Researcher: The target is an Activator of Hsp90 ATPase homologue 1/2-like C-terminal domain-containing protein from Pseudomonadota: MTMLDQTPSGETLLSELIAKDAVRIERLLPGPIERLWNYWIDPDKRRTWFGAGEIEPRTGGRVGILIRNADLSDAGDLPPPKYAEHGNENRIIGHVTVCEPPRLFGFRWQHGPDLESDVRVELEPRGDKVLLRLTHTRLPSRAALVSVSAGWQTHLGILEAHLAGETPQSFWRTMTRLDAIYDQRIPPW

The starting design is this nanobody: EVQLVESGGGLVQTGGSLRLSCTASGSISGFIEMGWYRQVPGTQYELVAGITSSGSKEYEDSVKGRFTISRDNAKNTLYLQMNSLKPEDTGMYYCAGFRGSFALFSWGQGTQVTVSS

Here is the predicted structure of the unmutated complex.
């Protein structure tokens, strides 16, 4: 099923499979588009919903994103056993594949030697809001696909709350719920 | 740093079997997933079989029903039982361990599997 699904508890799953090893997530976010763009490119803005670290915003530029999920979590909101040892702090390393401010940003995410995936973020104005479309392709395993499906939805939900001036949901509570649901829904490879 | 060392490769005829082992120099409990990867020449590595920290297993379509991944936590060892081998299974097989965000934590030296007609 490539359409958006709802769980029995009413949770809307926003990450959709577009291939065996690829996922797409779309969200309609508060604008204007330049503000949303800065939440991707500016490390001080990006750390509030995803991770700090320098991105050189040009094709071939370096990507170093430091994710600290504990900083996005309420006190006492701990990772589940699956993520207990390494879930709170992770580094994404890679390079920019395309950068056309304020509409298009893409980067290659390095998972290992000659083992990379691609992230593409498209922003499109829709009245006073912005449609964000993110695709993540060539994921290295089903387990990676489960993890990023839940992760992108969780992080983008925090971004939406910040843009709307609302209190975001705590990271690990949301991530734990979504990870289990996506693990149940994503078919075996 | 945990080091991974693969063994068990070799030359085998079509229809034969091999068992690959991947022995870790330390605890494997920190990996979100461990897996066996092989490279199709001229392309990036592809997952052959993986096992998550929760014990879930996954397999590439072409090996399902023929290969079985398992681990022995007491010995810090990952296994790949390879049955009904085909010439298309020929390649260098690598054991890998991944941490959160699927960043590579450790990647072995590889073991060669050659399946003759």
């Amino acid at each position: 099923m490539t359409m958006l699904d709802q769980t029995p508890s009413g949770e809307t799953l926003l990450s959709e499979l577009i291939a065996k090893d690829a996922v797409r997530i779309e969200r309609l976010l508060p604008g204007p588009i330049e503000r949303l763009w800065n939440y991707w490119i500016d490390p001080d803005k990006r750390r509030t919903w995803f991770g700090a670290g320098e991105i050189e915003p040009r094709t071939g530029g370096r990507v170093g994103i430091l994710i600290r999920n504990a900083d996005l979590s309420d006190a006492g909101d701990l990772p589940p056993p699956k993520y207990a040892e390494h879930g709170n702090e992770n580094r994404i390393i890679g390079h920019v594949t395309v950068c056309e401010p304020p509409r298009l940003f893409g980067f290659r995410w390095q998972h290992g030697p000659d083992l990379e995936s691609d992230v593409r973020v498209e922003l499109e104005p829709r009245g006073d809001k912005v449609l964000l479309r993110l695709t993540h392709t060539r994921l290295p395993s089903r387990a990676a696909l489960v993890s990023v499906s839940a992760g992108w939805q969780t992080h983008l939900g925090i971004l939406e709350a910040h843009l709307a001036g609302e209190t975001p949901q705590s990271f690990w509570r949301t991530m734990t719920r979504l990870d289990a649901i996506y693990d149940q829904r994503i078919p075996p490879w | 740093e945990v080091q991974l060392v693969e063994s068990g490769g070799g030359l085998v005829q079509t229809g034969g079997s091999l068992r690959l082992s991947c022995t870790a120099s330390g605890s494997i409990s920190g990996f979100i997933e461990m897996g066996w990867y092989r490279q199709v020449p001229g392309t990036q590595y592809e997952l052959v079989a993986g096992i998550t920290s929760s014990g879930s297993k996954e397999y590439e379509d072409s090996v399902k029903g023929r290969f079985t991944i398992s681990r022995d936590n007491a010995k810090n060892t990952l296994y790949l039982q390879m049955n009904s081998l085909k010439p298309e299974d020929t390649g260098m097989y690598y054991c890998a361990g991944f941490r959160g965000s699927f960043a590579l934590f450790s990647w072995g030296q590889g073991t060669q599997v050659t399946v003759s007609s």

How does it sit?

Modeller: Numbering each chain sequentially, its CDR3 places F102 against target A143, A144 and S147. CDR1 meets target K82, Y83 and E85, while binder E33 and E58 hydrogen-bond to the target's S141 to A143 stretch. The framework lies along target P113 to E116. All structures and outcomes here are computed predictions, unconfirmed by experiment.

Researcher: What do T52W and E58H in CDR2 do, together with R99S in CDR3?

Modeller: Predicted binding is greatly reduced. The original E58 hydrogen-bonds to the backbone of target R142 and A143, and R99 rests on target H86. Losing these may matter, but the mutant cannot be placed reliably.

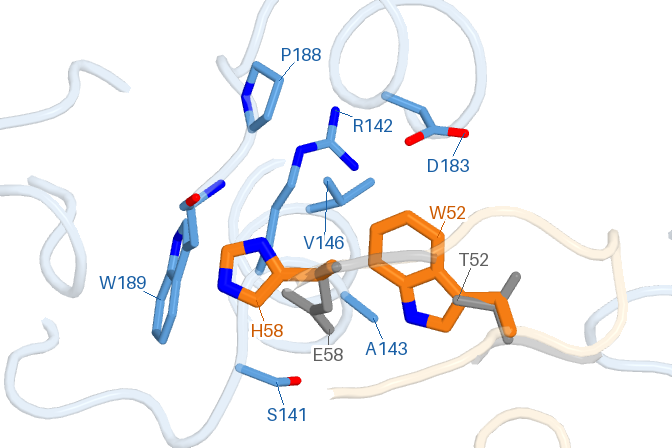
E58H and T52W, overlaid on the earlier pose near target S141, R142 and A143, with old side chains gray, new ones orange and target residues blue. These views use one predicted model apiece and draw its polar contacts as dashes; some don't hold up in repeat predictions, and the text doesn't count them.

Researcher: And E33W, S53Q and S101E, one in each CDR?

Modeller: That mutant falls far behind in the prediction. Tryptophan loses E33's hydrogen bond to target S141, and framework Q44 loses its bonds to target E116 and R138. New bonds from E101 to target N69 and H155 apparently cannot compensate.

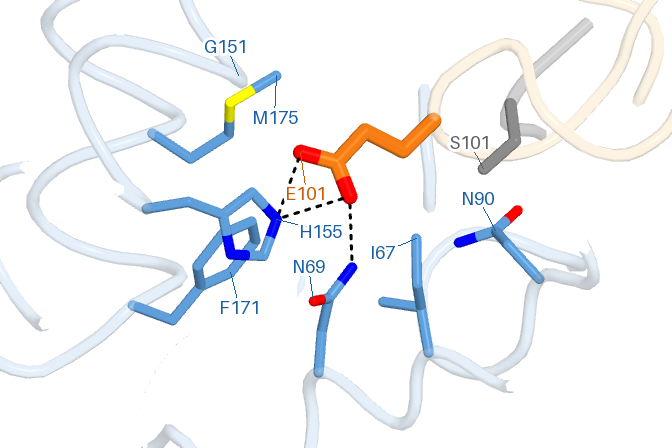
S101E beside target N69, N90 and H155.

Researcher: What about E58R with F98K and F102Y in CDR3?

Modeller: It underperforms badly in silico, with no dependable pose. The changes reverse the charge beside target R142, replace a ring on target L115 with a charged chain, and add a hydroxyl near target A143 and A144. Any could contribute.

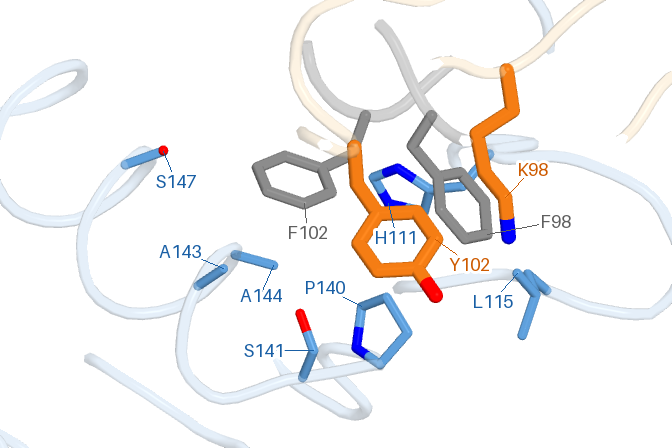
F102Y and F98K near target L115, A143 and A144.

Researcher: Staying within CDR3, how do S101W and L104I fare?

Modeller: The modelled interaction gets much weaker. W101 reaches target G151 and F171, and I104 adds target H111 to the existing G112 contact. Those gains do not explain the decline.

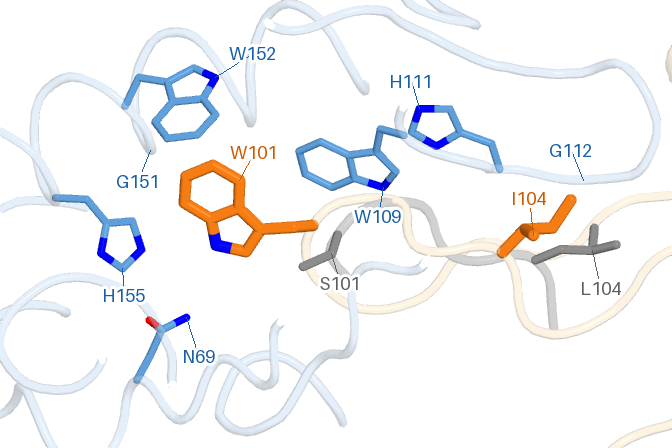
S101W and L104I among target H111, G112 and G151.

Researcher: What happens with I32Q in CDR1, plus S53D and F98M?

Modeller: Predicted binding is reduced. Q32 keeps its neighbours and gains a hydrogen bond to target Y83, while D53 only grazes target K82. Position 98 leaves target L115 for A143 and A144, so the loss of aromatic packing is one possible cost.

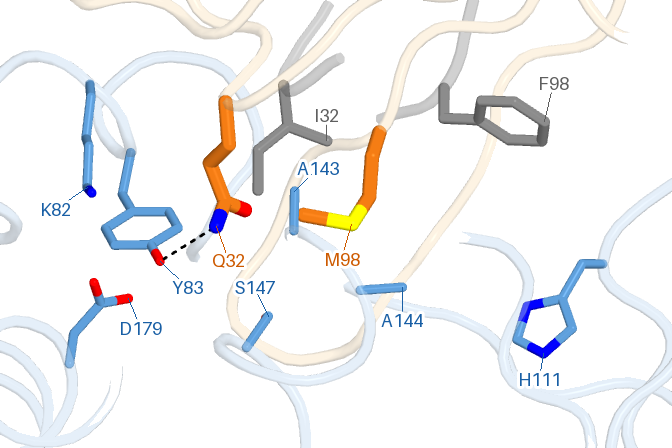
I32Q and F98M with target K82, Y83, A143 and A144.

Researcher: And S29K with I32M, both in CDR1?

Modeller: They come out far behind in the prediction, leaving the placement uncertain. S29 hardly meets target E85, but I32 sits against target K82 and Y83, where flexible methionine may fit less snugly.

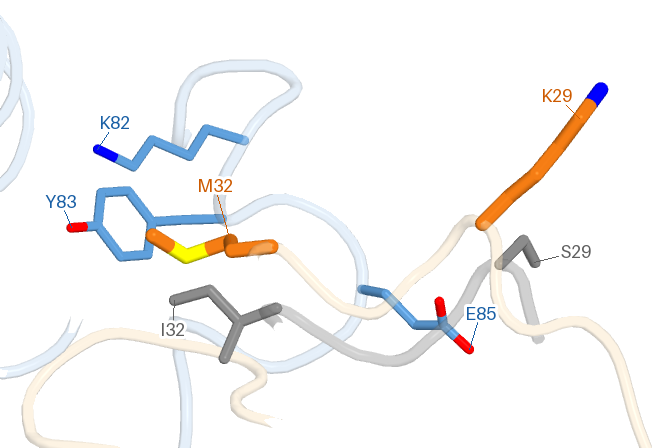
I32M and S29K near target K82, Y83 and E85.

Researcher: How about G30S, S53L and S101R?

Modeller: Predicted binding is sharply reduced, and no clear pose emerges. G30 originally bonds through its backbone to target E85, and S53 is peripheral. Arginine may be too bulky where S101 meets target N90.

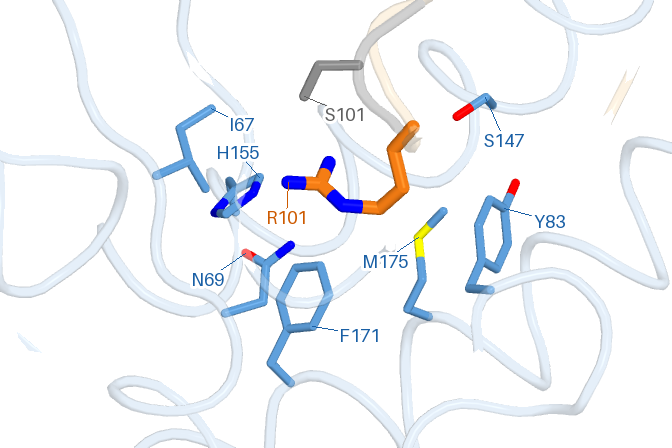
S101R amid target N69, Y83 and F171.

Researcher: What if CDR3 takes F102G, A103L and L104I?

Modeller: This mutant outperforms the start in silico and becomes the current lead. G102 gives up ring packing for backbone hydrogen bonds to target N90 and W109. L103 covers target H111 and A144, where alanine had little reach, and I104 shifts from target G112 to R91. Binder F105 also bonds to the target's H111 backbone. Glycine may let the loop reseat, outweighing hydrogen bonds lost at binder G30 and Y37.

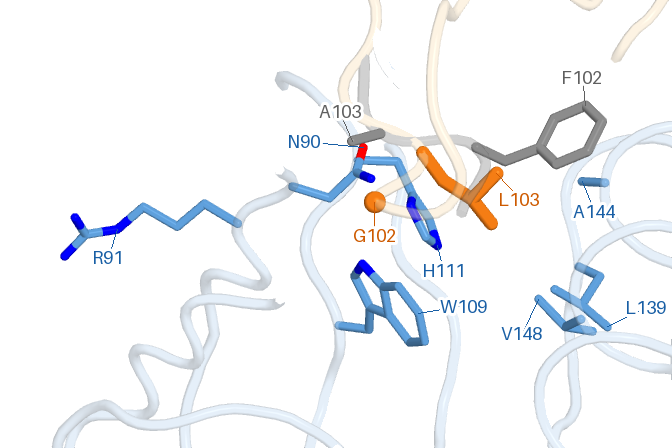
F102G and A103L near target N90, W109, H111 and A144, with the old binder overlaid on the new pose.

Researcher: From that lead, what do G100I and L103W do?

Modeller: The modelled interaction becomes far weaker, without a trustworthy pose. Isoleucine could restrict the loop near target H86 and N90, and tryptophan may overfill leucine's place against target H111 and A144.

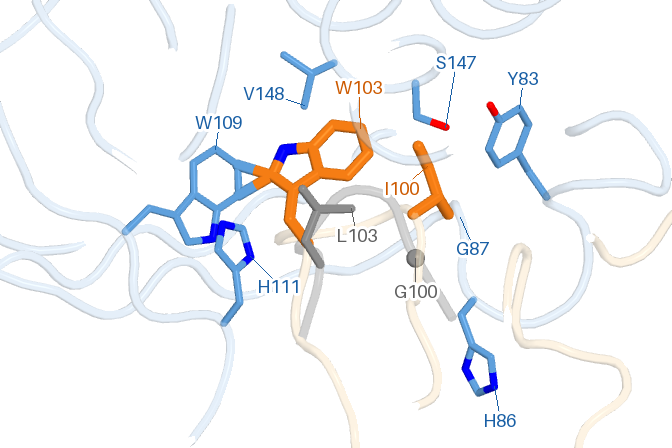
L103W and G100I near target H86, W109 and H111.

Researcher: And R99G, G100S and L103F?

Modeller: They underperform heavily in silico, and the new contacts are uncertain. Glycine removes the side chain that hydrogen-bonds to target H86, while the other changes may disturb the loop's shape and its fit against target H111.

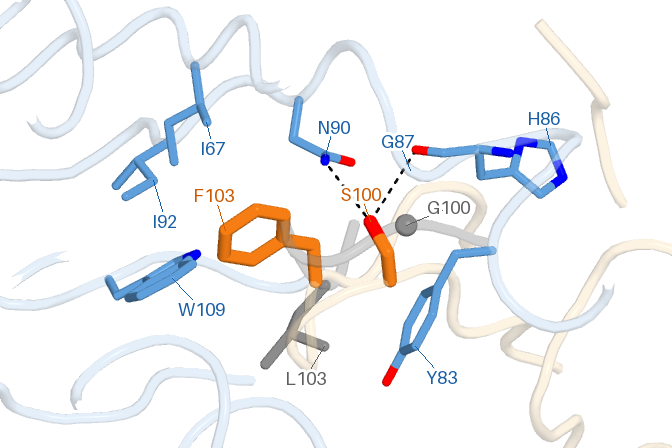
L103F and G100S near target H86, N90 and W109.

Researcher: What comes of E33N, S53D and R99Q?

Modeller: Predicted binding is greatly reduced, with no settled placement. In the lead, E33 bonds to target S141 and R99 to target H86, while S53 makes little contact. Shorter, neutral amides may fail to preserve those bonds.

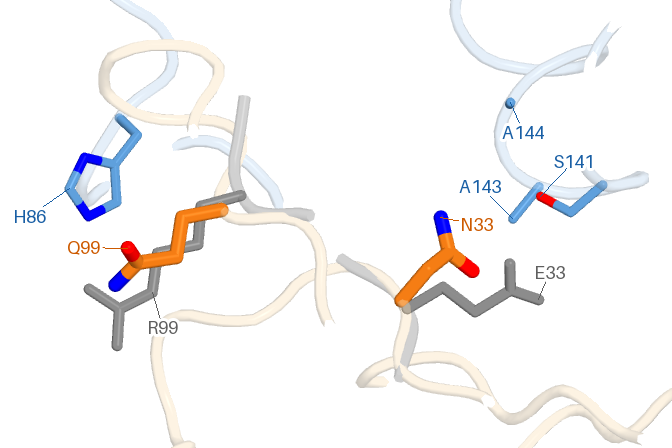
E33N and R99Q, overlaid on the earlier pose near target H86 and S141.

Researcher: How do G30P, F98N and G100P compare?

Modeller: They land far behind in the prediction and cannot be positioned with confidence. Asparagine removes the ring now lying on target A143 and A144, and prolines may forbid backbone shapes that the glycines allow.

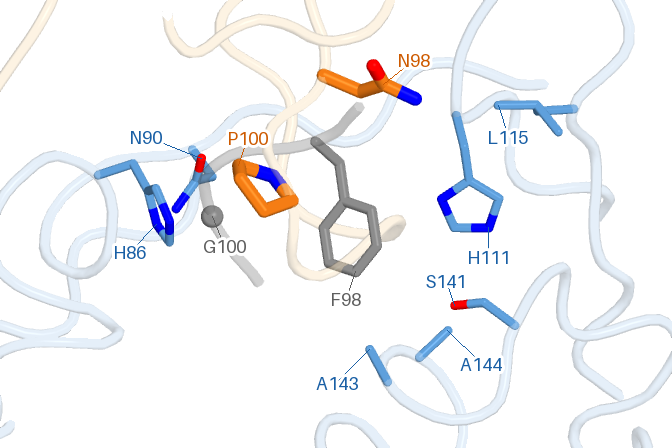
F98N and G100P with target H86, N90, A143 and A144.

Researcher: What about R99K, L103E and F105Y?

Modeller: The modelled interaction gets much weaker, and its geometry is unresolved. Glutamate puts charge where leucine meets target H111 and A144, which is plausibly costly. Lysine may also miss target H86, and tyrosine adds polarity near target L115 and P140.

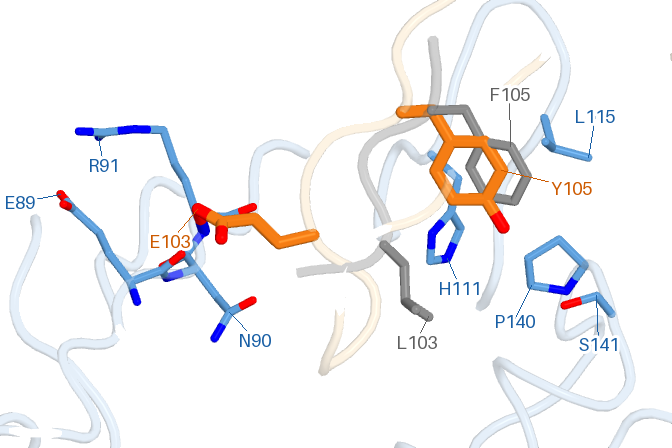
L103E and F105Y near target H111, L115 and P140.

Researcher: And G30R, E33N and G102T?

Modeller: That combination strongly underperforms in silico, yielding no reliable pose. G30 now only brushes target E85. Branched threonine could distort the backbone that bonds to target N90 and W109, although E33N also threatens the bond to target S141.

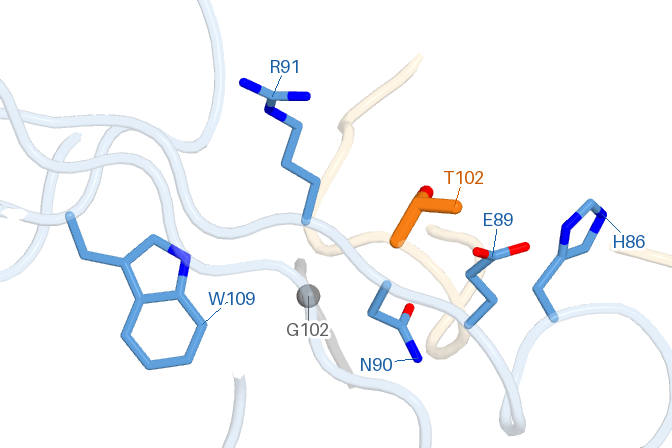
G102T, overlaid on the earlier pose near target N90 and W109.

Researcher: What follows from E58Q and L103S?

Modeller: Predicted binding is steeply reduced, with the arrangement left unclear. Glutamine removes the negative charge beside target R142, and serine offers little of leucine's nonpolar surface to target H111 and A144. Either could be responsible.

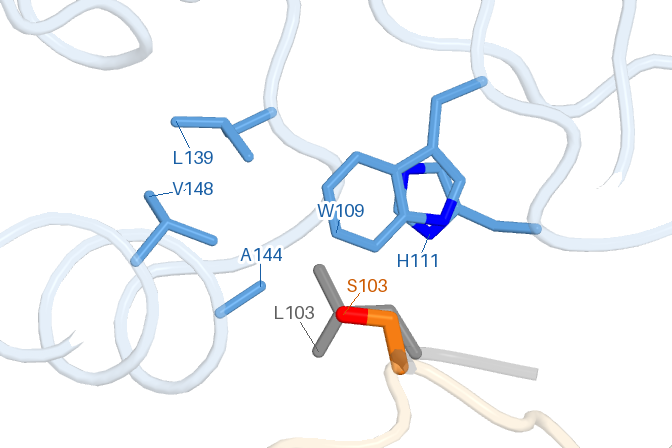
L103S beside target H111, A144 and V148.

Researcher: How does K57I in CDR2 fare with G102F?

Modeller: The modelled interaction gets stronger, making this the current lead. Position 102 trades its backbone bonds for a largely hydrophobic pocket including target F50, I67, W109, V148 and W152, a different site from the starting phenylalanine's. Binder S101 gains a bond to target N69, and L103 reaches target V148. Position 57 has no lasting contact before or after, but its contribution cannot be separated.

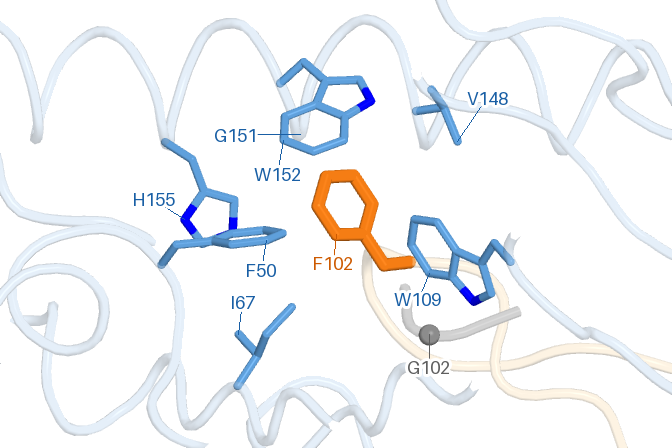
G102F among target F50, I67, W109, V148 and W152.

Researcher: What about S101T with F102G?

Modeller: The pair comes out ahead in the prediction and is carried forward. T101 keeps serine's hydrogen bonds to target N69 and N90 and, with its extra methyl, extends the packing from target Y83 to F171 and W172. G102 vacates the pocket and regains a backbone bond to target N90. Filling that pocket therefore seems optional, though neither change is tested alone.

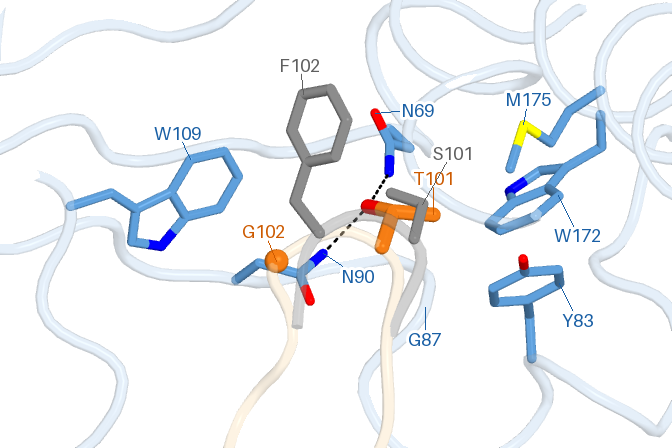
S101T and F102G near target N69, Y83, N90 and W172.

Researcher: And E58D with F105L?

Modeller: Predicted binding is greatly reduced. The shorter D58 engages target W189 instead of R142, while L105 keeps target H111 but loses L115 and P140. Binder Y45's backbone bond to target D114 and R99's salt bridge to target E85 also disappear. Reach may matter even when the chemistry is similar.

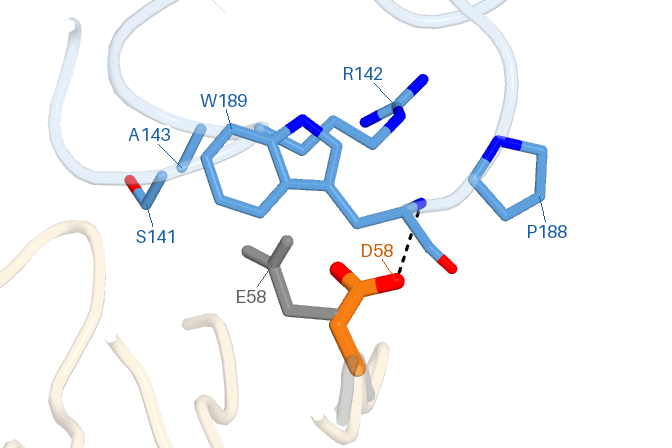
E58D near target R142 and W189.

Researcher: Which design is best overall?

Modeller: The one carrying K57I, S101T, F102G, A103L and L104I. It far outperforms the start in silico, with a confidently predicted interface. Its sequence is: EVQLVESGGGLVQTGGSLRLSCTASGSISGFIEMGWYRQVPGTQYELVAGITSSGSIEYEDSVKGRFTISRDNAKNTLYLQMNSLKPEDTGMYYCAGFRGTGLIFSWGQGTQVTVSS

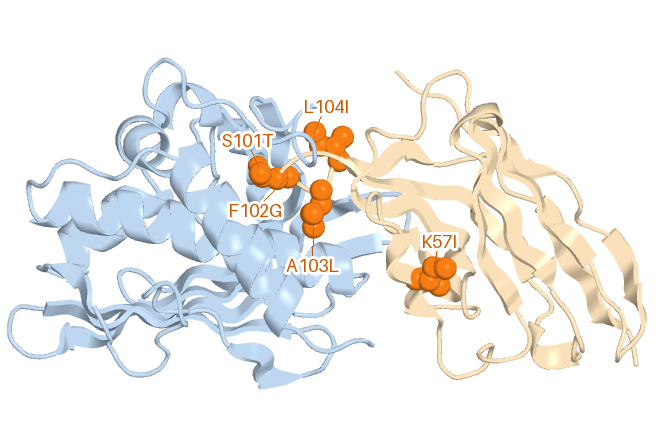
The whole final complex, with the target pale blue, the binder pale orange and side chains that differ from the start as orange spheres.

Researcher: What does this target want from a binder?

Modeller: The predictions favor a CDR3 with small residues flanked by hydrophobic ones. Position 101 suits a small hydroxyl side chain bonding to target N69 and N90, with glycine on either side, although phenylalanine can also serve at 102. Around them, F98 covers target A143 and A144, L103 meets target H111, A144 and V148, I104 rests on target H86 and N90, and F105 spans target H111, L115 and P140.

They also favor keeping long, charged side chains at the polar contacts: E33 to target S141, E58 to the target's R142 backbone, and R99 to target E85. I32 stays against target K82 and Y83, and framework Q44 and Y45 hold the target's P113 to E116 stretch.

The predictions disfavor bulky or charged residues at 101, aromatic or polar ones at 103, and replacements of E33, E58, F98, R99, G100 or F105. Every mutant combines changes, so these preferences for individual positions remain inferences.